# Fitting a nanobody to a surface of charges and hydrocarbon

How do you grip a surface where charged groups sit right beside hydrocarbon? A carboxylate that gives up water needs a hydrogen-bond partner, while a neighbouring leucine is best covered by something nonpolar. That is the problem at this largely helical site on our target, an actinomycete protein annotated as bacteriocin-protection, YdeI or OmpD-associated. Every structure and outcome here is computed rather than measured, and real binding may differ.

Here is the target: MNEITARNAAEWEAWLAAHHDTTKEVWIRTAKKHSGIESIRPDEATEVALCFGWIDSHRRRVDETWFLQRYSPRRKGSHWSAANLTLAAQLIAAGRMRPAGLAEFTRAR

And here is our starting nanobody: QLQLVESGGGLVQAGGSMRLSCAASRNIIPYNMGWHRQAPGKQRELVAKISVSVTYYADSVKGRFTISRDNTKNTVYLQMNSLKVEDTAVYYCAAAEGFGEPSYWGQGTQVTVSS

Modelled complex:
């Protein structure tokens, strides 16, 4: 099981830039907001992931402080929610979409 | 090179409201925009930021401050309500070219909240 930490969106982006095309999944060990521990927020993590054609899925509780959030590349033919299509279009308009994310968005038509 | 100019600061009584503006010299759509502040003798801290889909607020301002952007005017706003003396600081507009640290900063605008 691949498990990582990311303190913020920049660390997550750097990980994806290095691994998005060779890794099949990763679990982000994420601190709950009330803990006071610096950790990437799930909403930021999903926005970053979509830029690389990755998506969030299962979440596992660890304890009162930590949980694991799974991210993986979108599967071929996977359905896009309306919310994710809207976000992808916005990221493209902003010039934020990476080539891998654009390829996945184009495939979802 | 992106230039950022803050305005709207000044003196306000506790409990009052103020809106800060940040005018950008070019299109802000590609940038993650934010507001930071630095009180005397303290480190600069993130107050609010706005990406494509996400807004973030420091716990100390949540529910009282609202960040927004008007991409057609290349302007970012910070609406500050229910102001407290501890909100007194120089407020800086910032822009990041990705998810990392801001690459561009304004000169700052002073906000002073009197009791």
């Amino acid at each position: 099981m691949n498990e990582i930490t990311a303190r913020n969106a920049a660390e997550w982006e750097a990980w994806l830039a290095a691994h998005h095309d060779t890794t099949k999944e990763v679990w982000i060990r994420t601190a709950k907001k009330h803990s006071g521990i610096e950790s990437i927020r799930p909403d930021e993590a999903t926005e970053v992931a979509l830029c690389f054609g990755w998506i969030d899925s299962h979440r596992r509780r660890v304890d009162e402080t930590w949980f694991l959030q799974r991210y993986s590349p979108r599967r071929k033919g996977s359905h896009w929610s309306a919310a994710n299509l809207t976000l992808a279009a916005q990221l493209i308009a902003a010039g934020r979409m990476r080539p891998a994310g654009l390829a996945e968005f184009t495939r979802a038509r | 090179q992106l230039q950022l100019v803050e305005s709207g600061g000044g003196l306000v009584q506790a409990g009052g409201s103020m809106r800060l503006s940040c005018a950008a010299s070019r299109n802000i759509i590609p940038y993650n925009m934010g507001w930071h502040r630095q009180a005397p003798g303290k480190q600069r801290e993130l107050v609010a930021k706005i990406s494509v889909s996400v807004t973030y607020y420091a716990d100390s301002v949540k529910g009282r401050f609202t960040i927004s952007r008007d991409n057609t005017k290349n302007t970012v706003y910070l609406q500050m309500n229910s102001l407290k003396v501890e909100d007194t600081a120089v407020y800086y507009c910032a822009a990041a070219e990705g998810f990392g640290e801001p690459s561009y900063w304004g000169q700052g605008t002073q906000v002073t909240v009197s009791s």

Numbering runs sequentially along each chain, without an antibody scheme. The binder's CDR1 lies against target A94 and R96. Its CDR2 meets the target's R41, the acidic D43, E44 and E47, and Q90 and L91, while CDR3 reaches A9, E47, V48 and R96. Each trial mutates the best design so far, which we call the parent sequence.

## Trial 1: V54T

Should V54T be made, recognition of the target is predicted to continue about unaltered. Valine at this CDR2 position rests against target D43 and E44, and the similarly shaped threonine does likewise, with no new hydrogen bond. We keep valine.

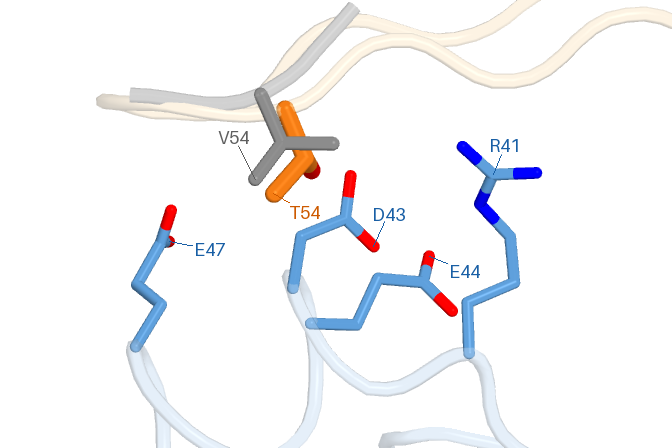
V54T, with the old side chain gray, the new one orange, and target R41, D43, E44 and E47 blue. These views use one predicted model apiece and draw its polar contacts as dashes; the discussion ignores those that don't recur across predictions.

## Trial 2: N32Q

Once N32Q is in place, the binder is expected to bind more loosely. The CDR1 asparagine hydrogen-bonds to target R96. Glutamine carries the same amide one carbon farther out, perhaps too far, and its placement is uncertain.

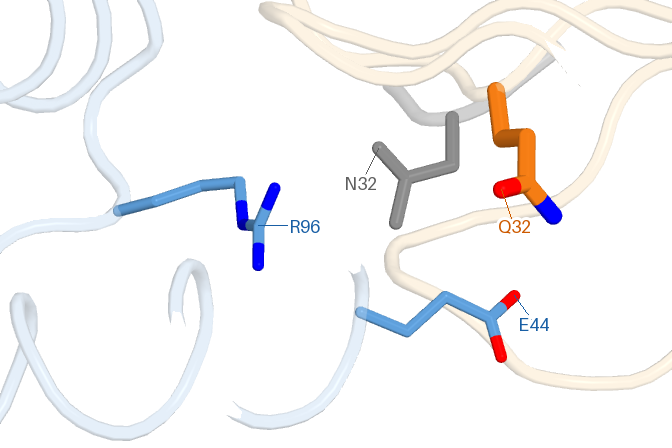
N32Q beside target E44 and R96.

## Trial 3: S53Y

With S53Y introduced, predicted affinity falls sharply. This CDR2 serine hydrogen-bonds to target E47 through both backbone and side chain. Tyrosine has no reliable modelled position, and its ring probably holds the hydroxyl too far away to substitute.

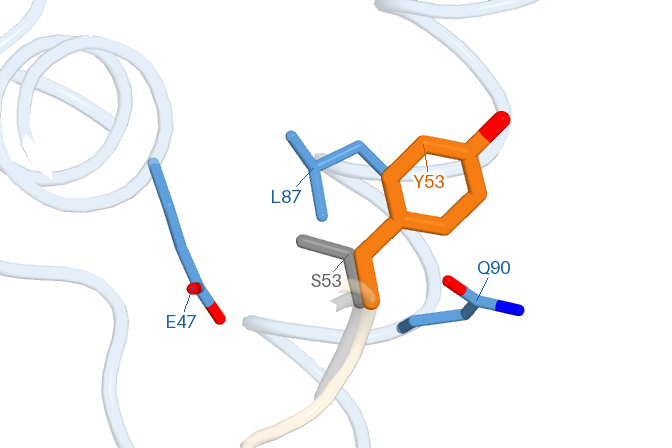
S53Y with target E47, L87 and Q90.

## Trial 4: N32S

For the N32S variant, computed affinity declines steeply. Asparagine's bond to target R96 gives way to an uncertain arrangement. Since a longer and a shorter polar residue both lose, reach seems to matter.

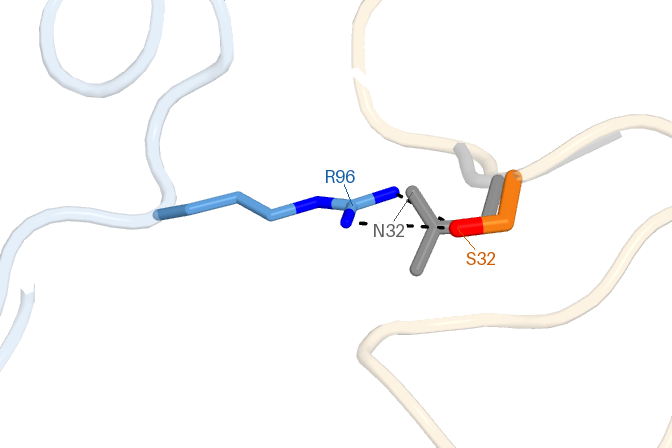
N32S near target R96.

## Trial 5: S51G

Predicted binding by the S51G variant trails that of the parent sequence. Glycine removes a CDR2 hydroxyl that bonds to target E47, and it also frees the backbone. Either could contribute, as the variant's geometry is unresolved.

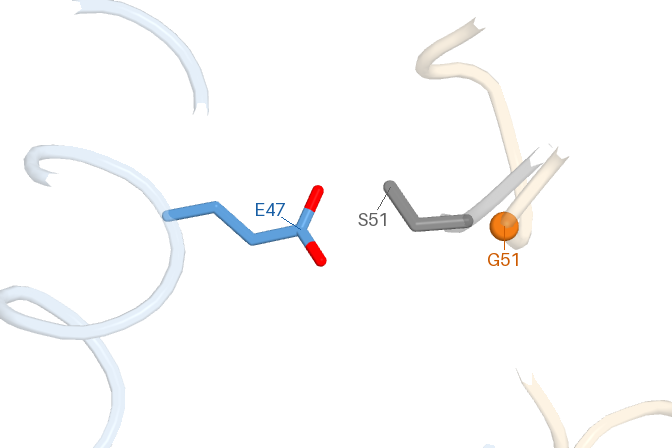
S51G laid onto the parent's pose, with target E47.

## Trial 6: V52G

The modelled outcome of V52G is a greatly destabilized complex. In CDR2, valine nestles against target Q90 and L91. Glycine has no side chain to cover that patch, which may be why no convincing fit emerges.

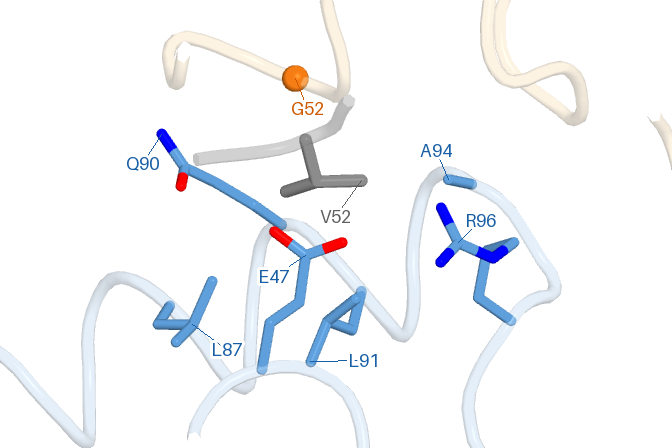
V52G laid onto the parent's pose, near target Q90 and L91.

## Trial 7: P30L

Should P30L be made, recognition is expected to deteriorate badly. This CDR1 proline only grazes target A94 and R96, and leucine cannot be placed reliably, so contacts don't explain the loss. Proline's rigid ring may help shape the loop.

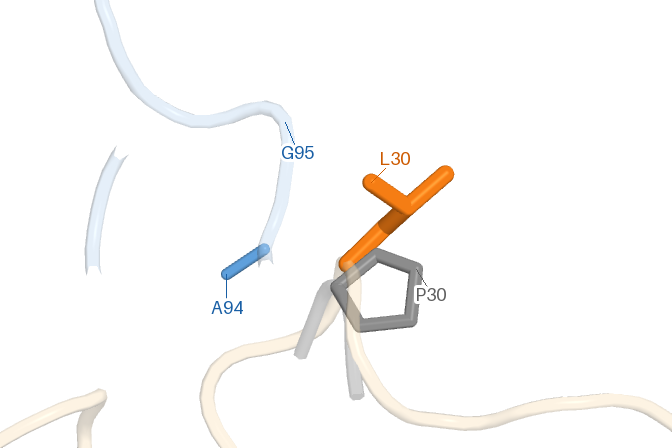
P30L beside target A94 and G95.

## Trial 8: V52E

Once it carries V52E, the binder is predicted to hold on far more loosely. Nothing dependable replaces valine's contact with target Q90 and L91. A carboxylate is plausibly unwelcome on a partly nonpolar patch near target E47.

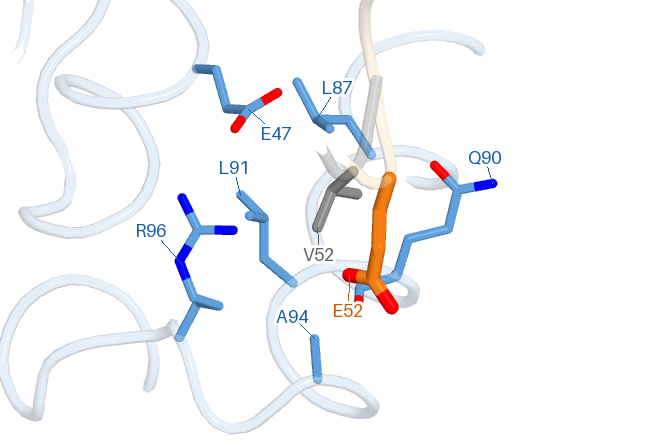
V52E laid onto the parent's pose, near target E47, Q90 and L91.

## Trial 9: I29F

With I29F introduced, computed affinity holds roughly steady. Isoleucine in CDR1 touches target A94, and phenylalanine extends the contact to A93. Notice that covering more surface brings no clear gain here. Isoleucine stays.

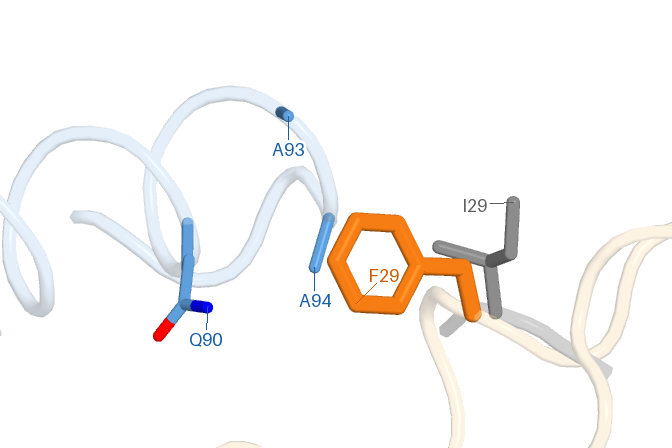
I29F with target Q90, A93 and A94.

## Trial 10: V52W

For the V52W variant, predicted affinity declines severely. Where valine fits against target Q90 and L91, tryptophan finds no definite seat. Taken with glycine and glutamate, this suggests a need for a modestly sized nonpolar group.

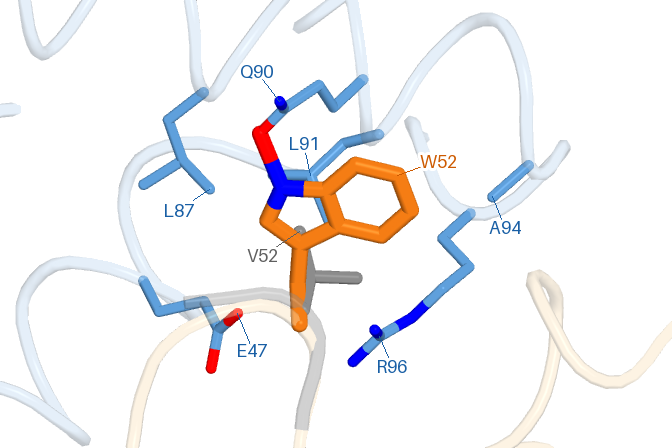
V52W among target L87, Q90, L91 and A94.

## Trial 11: F99R

Modelled binding by the F99R variant lags far behind that of the parent sequence. The CDR3 phenylalanine lies against target A9, E47, V48 and R96, whereas arginine's position is unclear. Target E47 might welcome a positive charge, but R96 and the nonpolar neighbours probably do not.

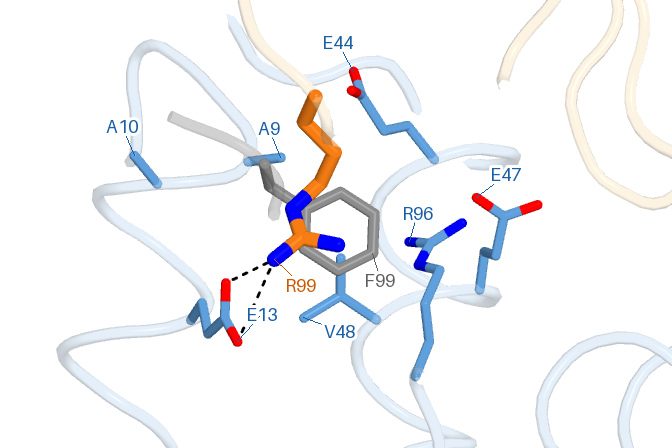
F99R among target A9, E47, V48 and R96.

## Trial 12: S53H

The expected outcome of S53H is a much less stable complex. Histidine can form hydrogen bonds, yet no trustworthy arrangement replaces serine's hold on target E47. As with tyrosine, the ring may be too bulky.

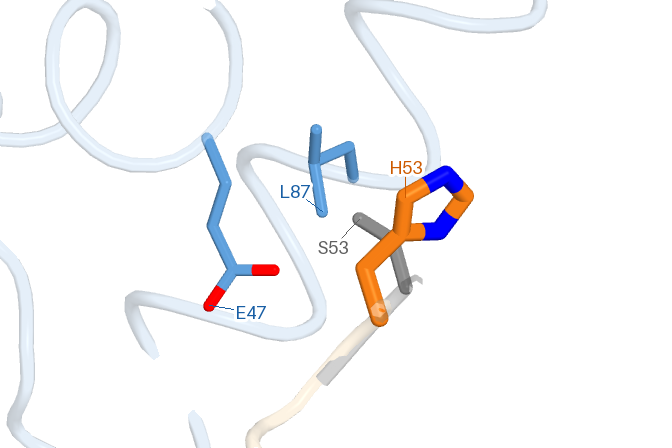
S53H beside target E47 and L87.

## Trial 13: F99I

Should F99I be made, recognition is predicted to deteriorate greatly. Isoleucine is nonpolar, but it takes up no clear position where phenylalanine meets target A9, E47, V48 and R96. Apparently the ring's shape or reach matters too.

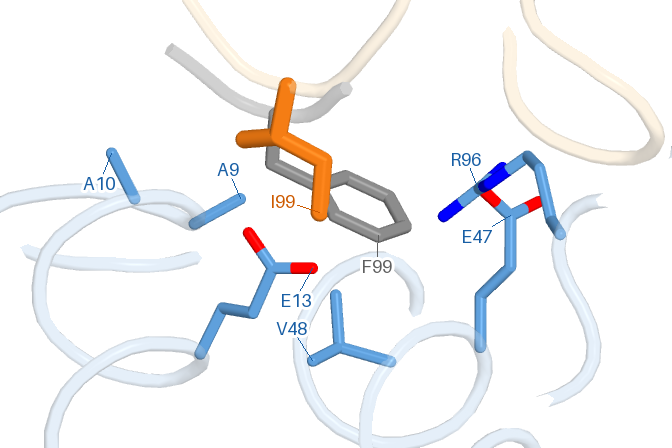
F99I with target A9, E47, V48 and R96.

## Trial 14: S53K

Once S53K is introduced, the modelled binder holds the target more loosely. Lysine could in principle pair with target E47, but its placement is doubtful. All three replacements suggest that serine's short hydroxyl suits that carboxylate best.

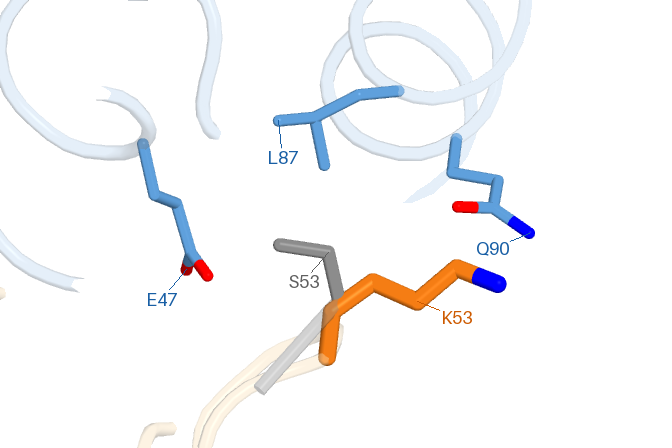
S53K near target E47, L87 and Q90.

## Trial 15: Y56T

With Y56T introduced, predicted affinity rises. The CDR2 tyrosine leans against target R41, whereas threonine hydrogen-bonds to it. The shorter side chain probably puts an oxygen where arginine can donate to it. We carry Y56T forward in the new parent sequence.

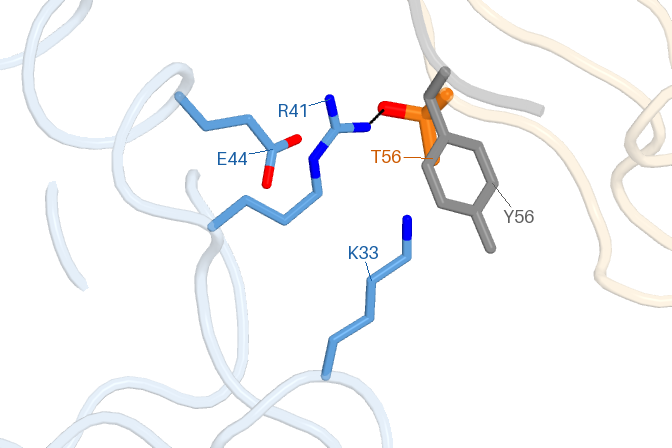
Y56T with target K33, R41 and E44.

## Trial 16: F99I on the Y56T background

For F99I in this new parent sequence, computed affinity again declines steeply. Phenylalanine here contacts target A9, A10, E13, E47, V48 and R96, of which isoleucine keeps only A9 and A10.

The effects also spread. Binder N32 loses its hydrogen bond to target R96, and binder T56 its bond to target R41. New contacts from binder I29 to target A93 and binder V54 to target E47 do not compensate. The ring may help seat the other loops.

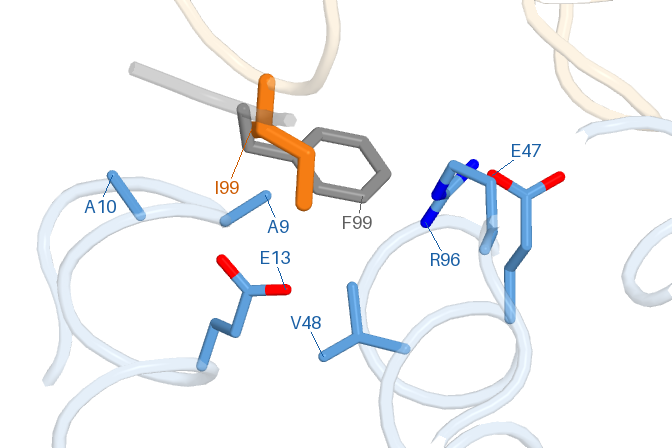
F99I among target A9, A10, E13, E47, V48 and R96.

## Trial 17: F99Y on the Y56T background

Predicted binding by the F99Y variant surpasses that of the parent sequence. Tyrosine keeps the ring against target A9, A10, E13, E47 and V48, and adds hydrogen bonds to E47 and R96. The backbone of binder P30 also gains a bond to target R96. The hydroxyl seems to satisfy charged neighbours while preserving the aromatic fit, and we keep this mutation.

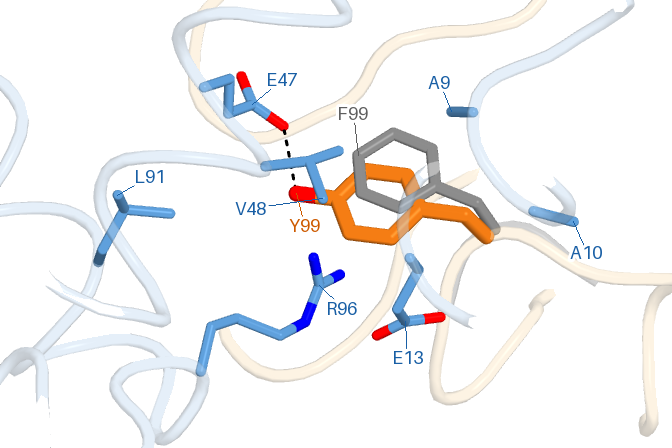
F99Y among target A9, A10, E13, E47, V48 and R96.

## The design with Y56T+F99Y

The best design overall carries Y56T+F99Y. Its interface is confidently modelled, and it is predicted to bind far better than our starting nanobody.

Here is its sequence: QLQLVESGGGLVQAGGSMRLSCAASRNIIPYNMGWHRQAPGKQRELVAKISVSVTTYADSVKGRFTISRDNTKNTVYLQMNSLKVEDTAVYYCAAAEGYGEPSYWGQGTQVTVSS

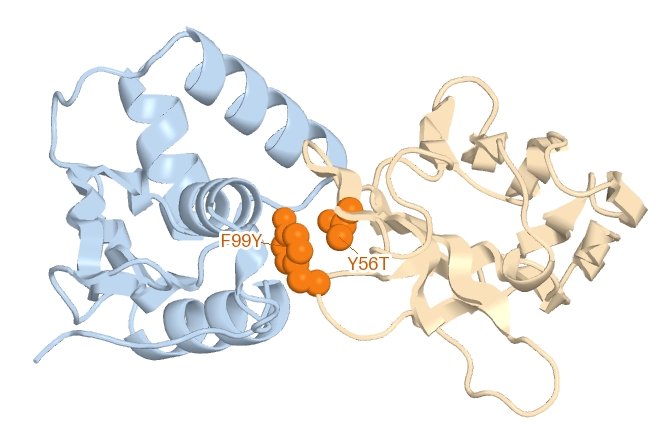
The whole final complex, with the target pale blue, the binder pale orange and the Y56T+F99Y side chains as orange spheres.

So what does this target want? The predictions favor well-placed, neutral hydrogen-bond partners for its charges: binder S51 and S53 for target E47, binder N32 for target R96, and binder T56, with the T55 backbone, for target R41. They favor a compact valine at binder position 52 and proline at 30. At binder position 99 they favor an aromatic ring, preferably tyrosine, which serves both the hydrocarbon and the charges.

Binder positions 29 and 54 tolerate the mutations tried. A starting salt bridge from binder K49 to target E44 is absent from the final model, and binder framework K62 sits near the like-charged target K33, but no trial tests either.

The predictions disfavor bulk at binder position 53, a changed reach at 32, glycine at 51 or 52, leucine at 30, glutamate or tryptophan at 52, and losing the ring at 99.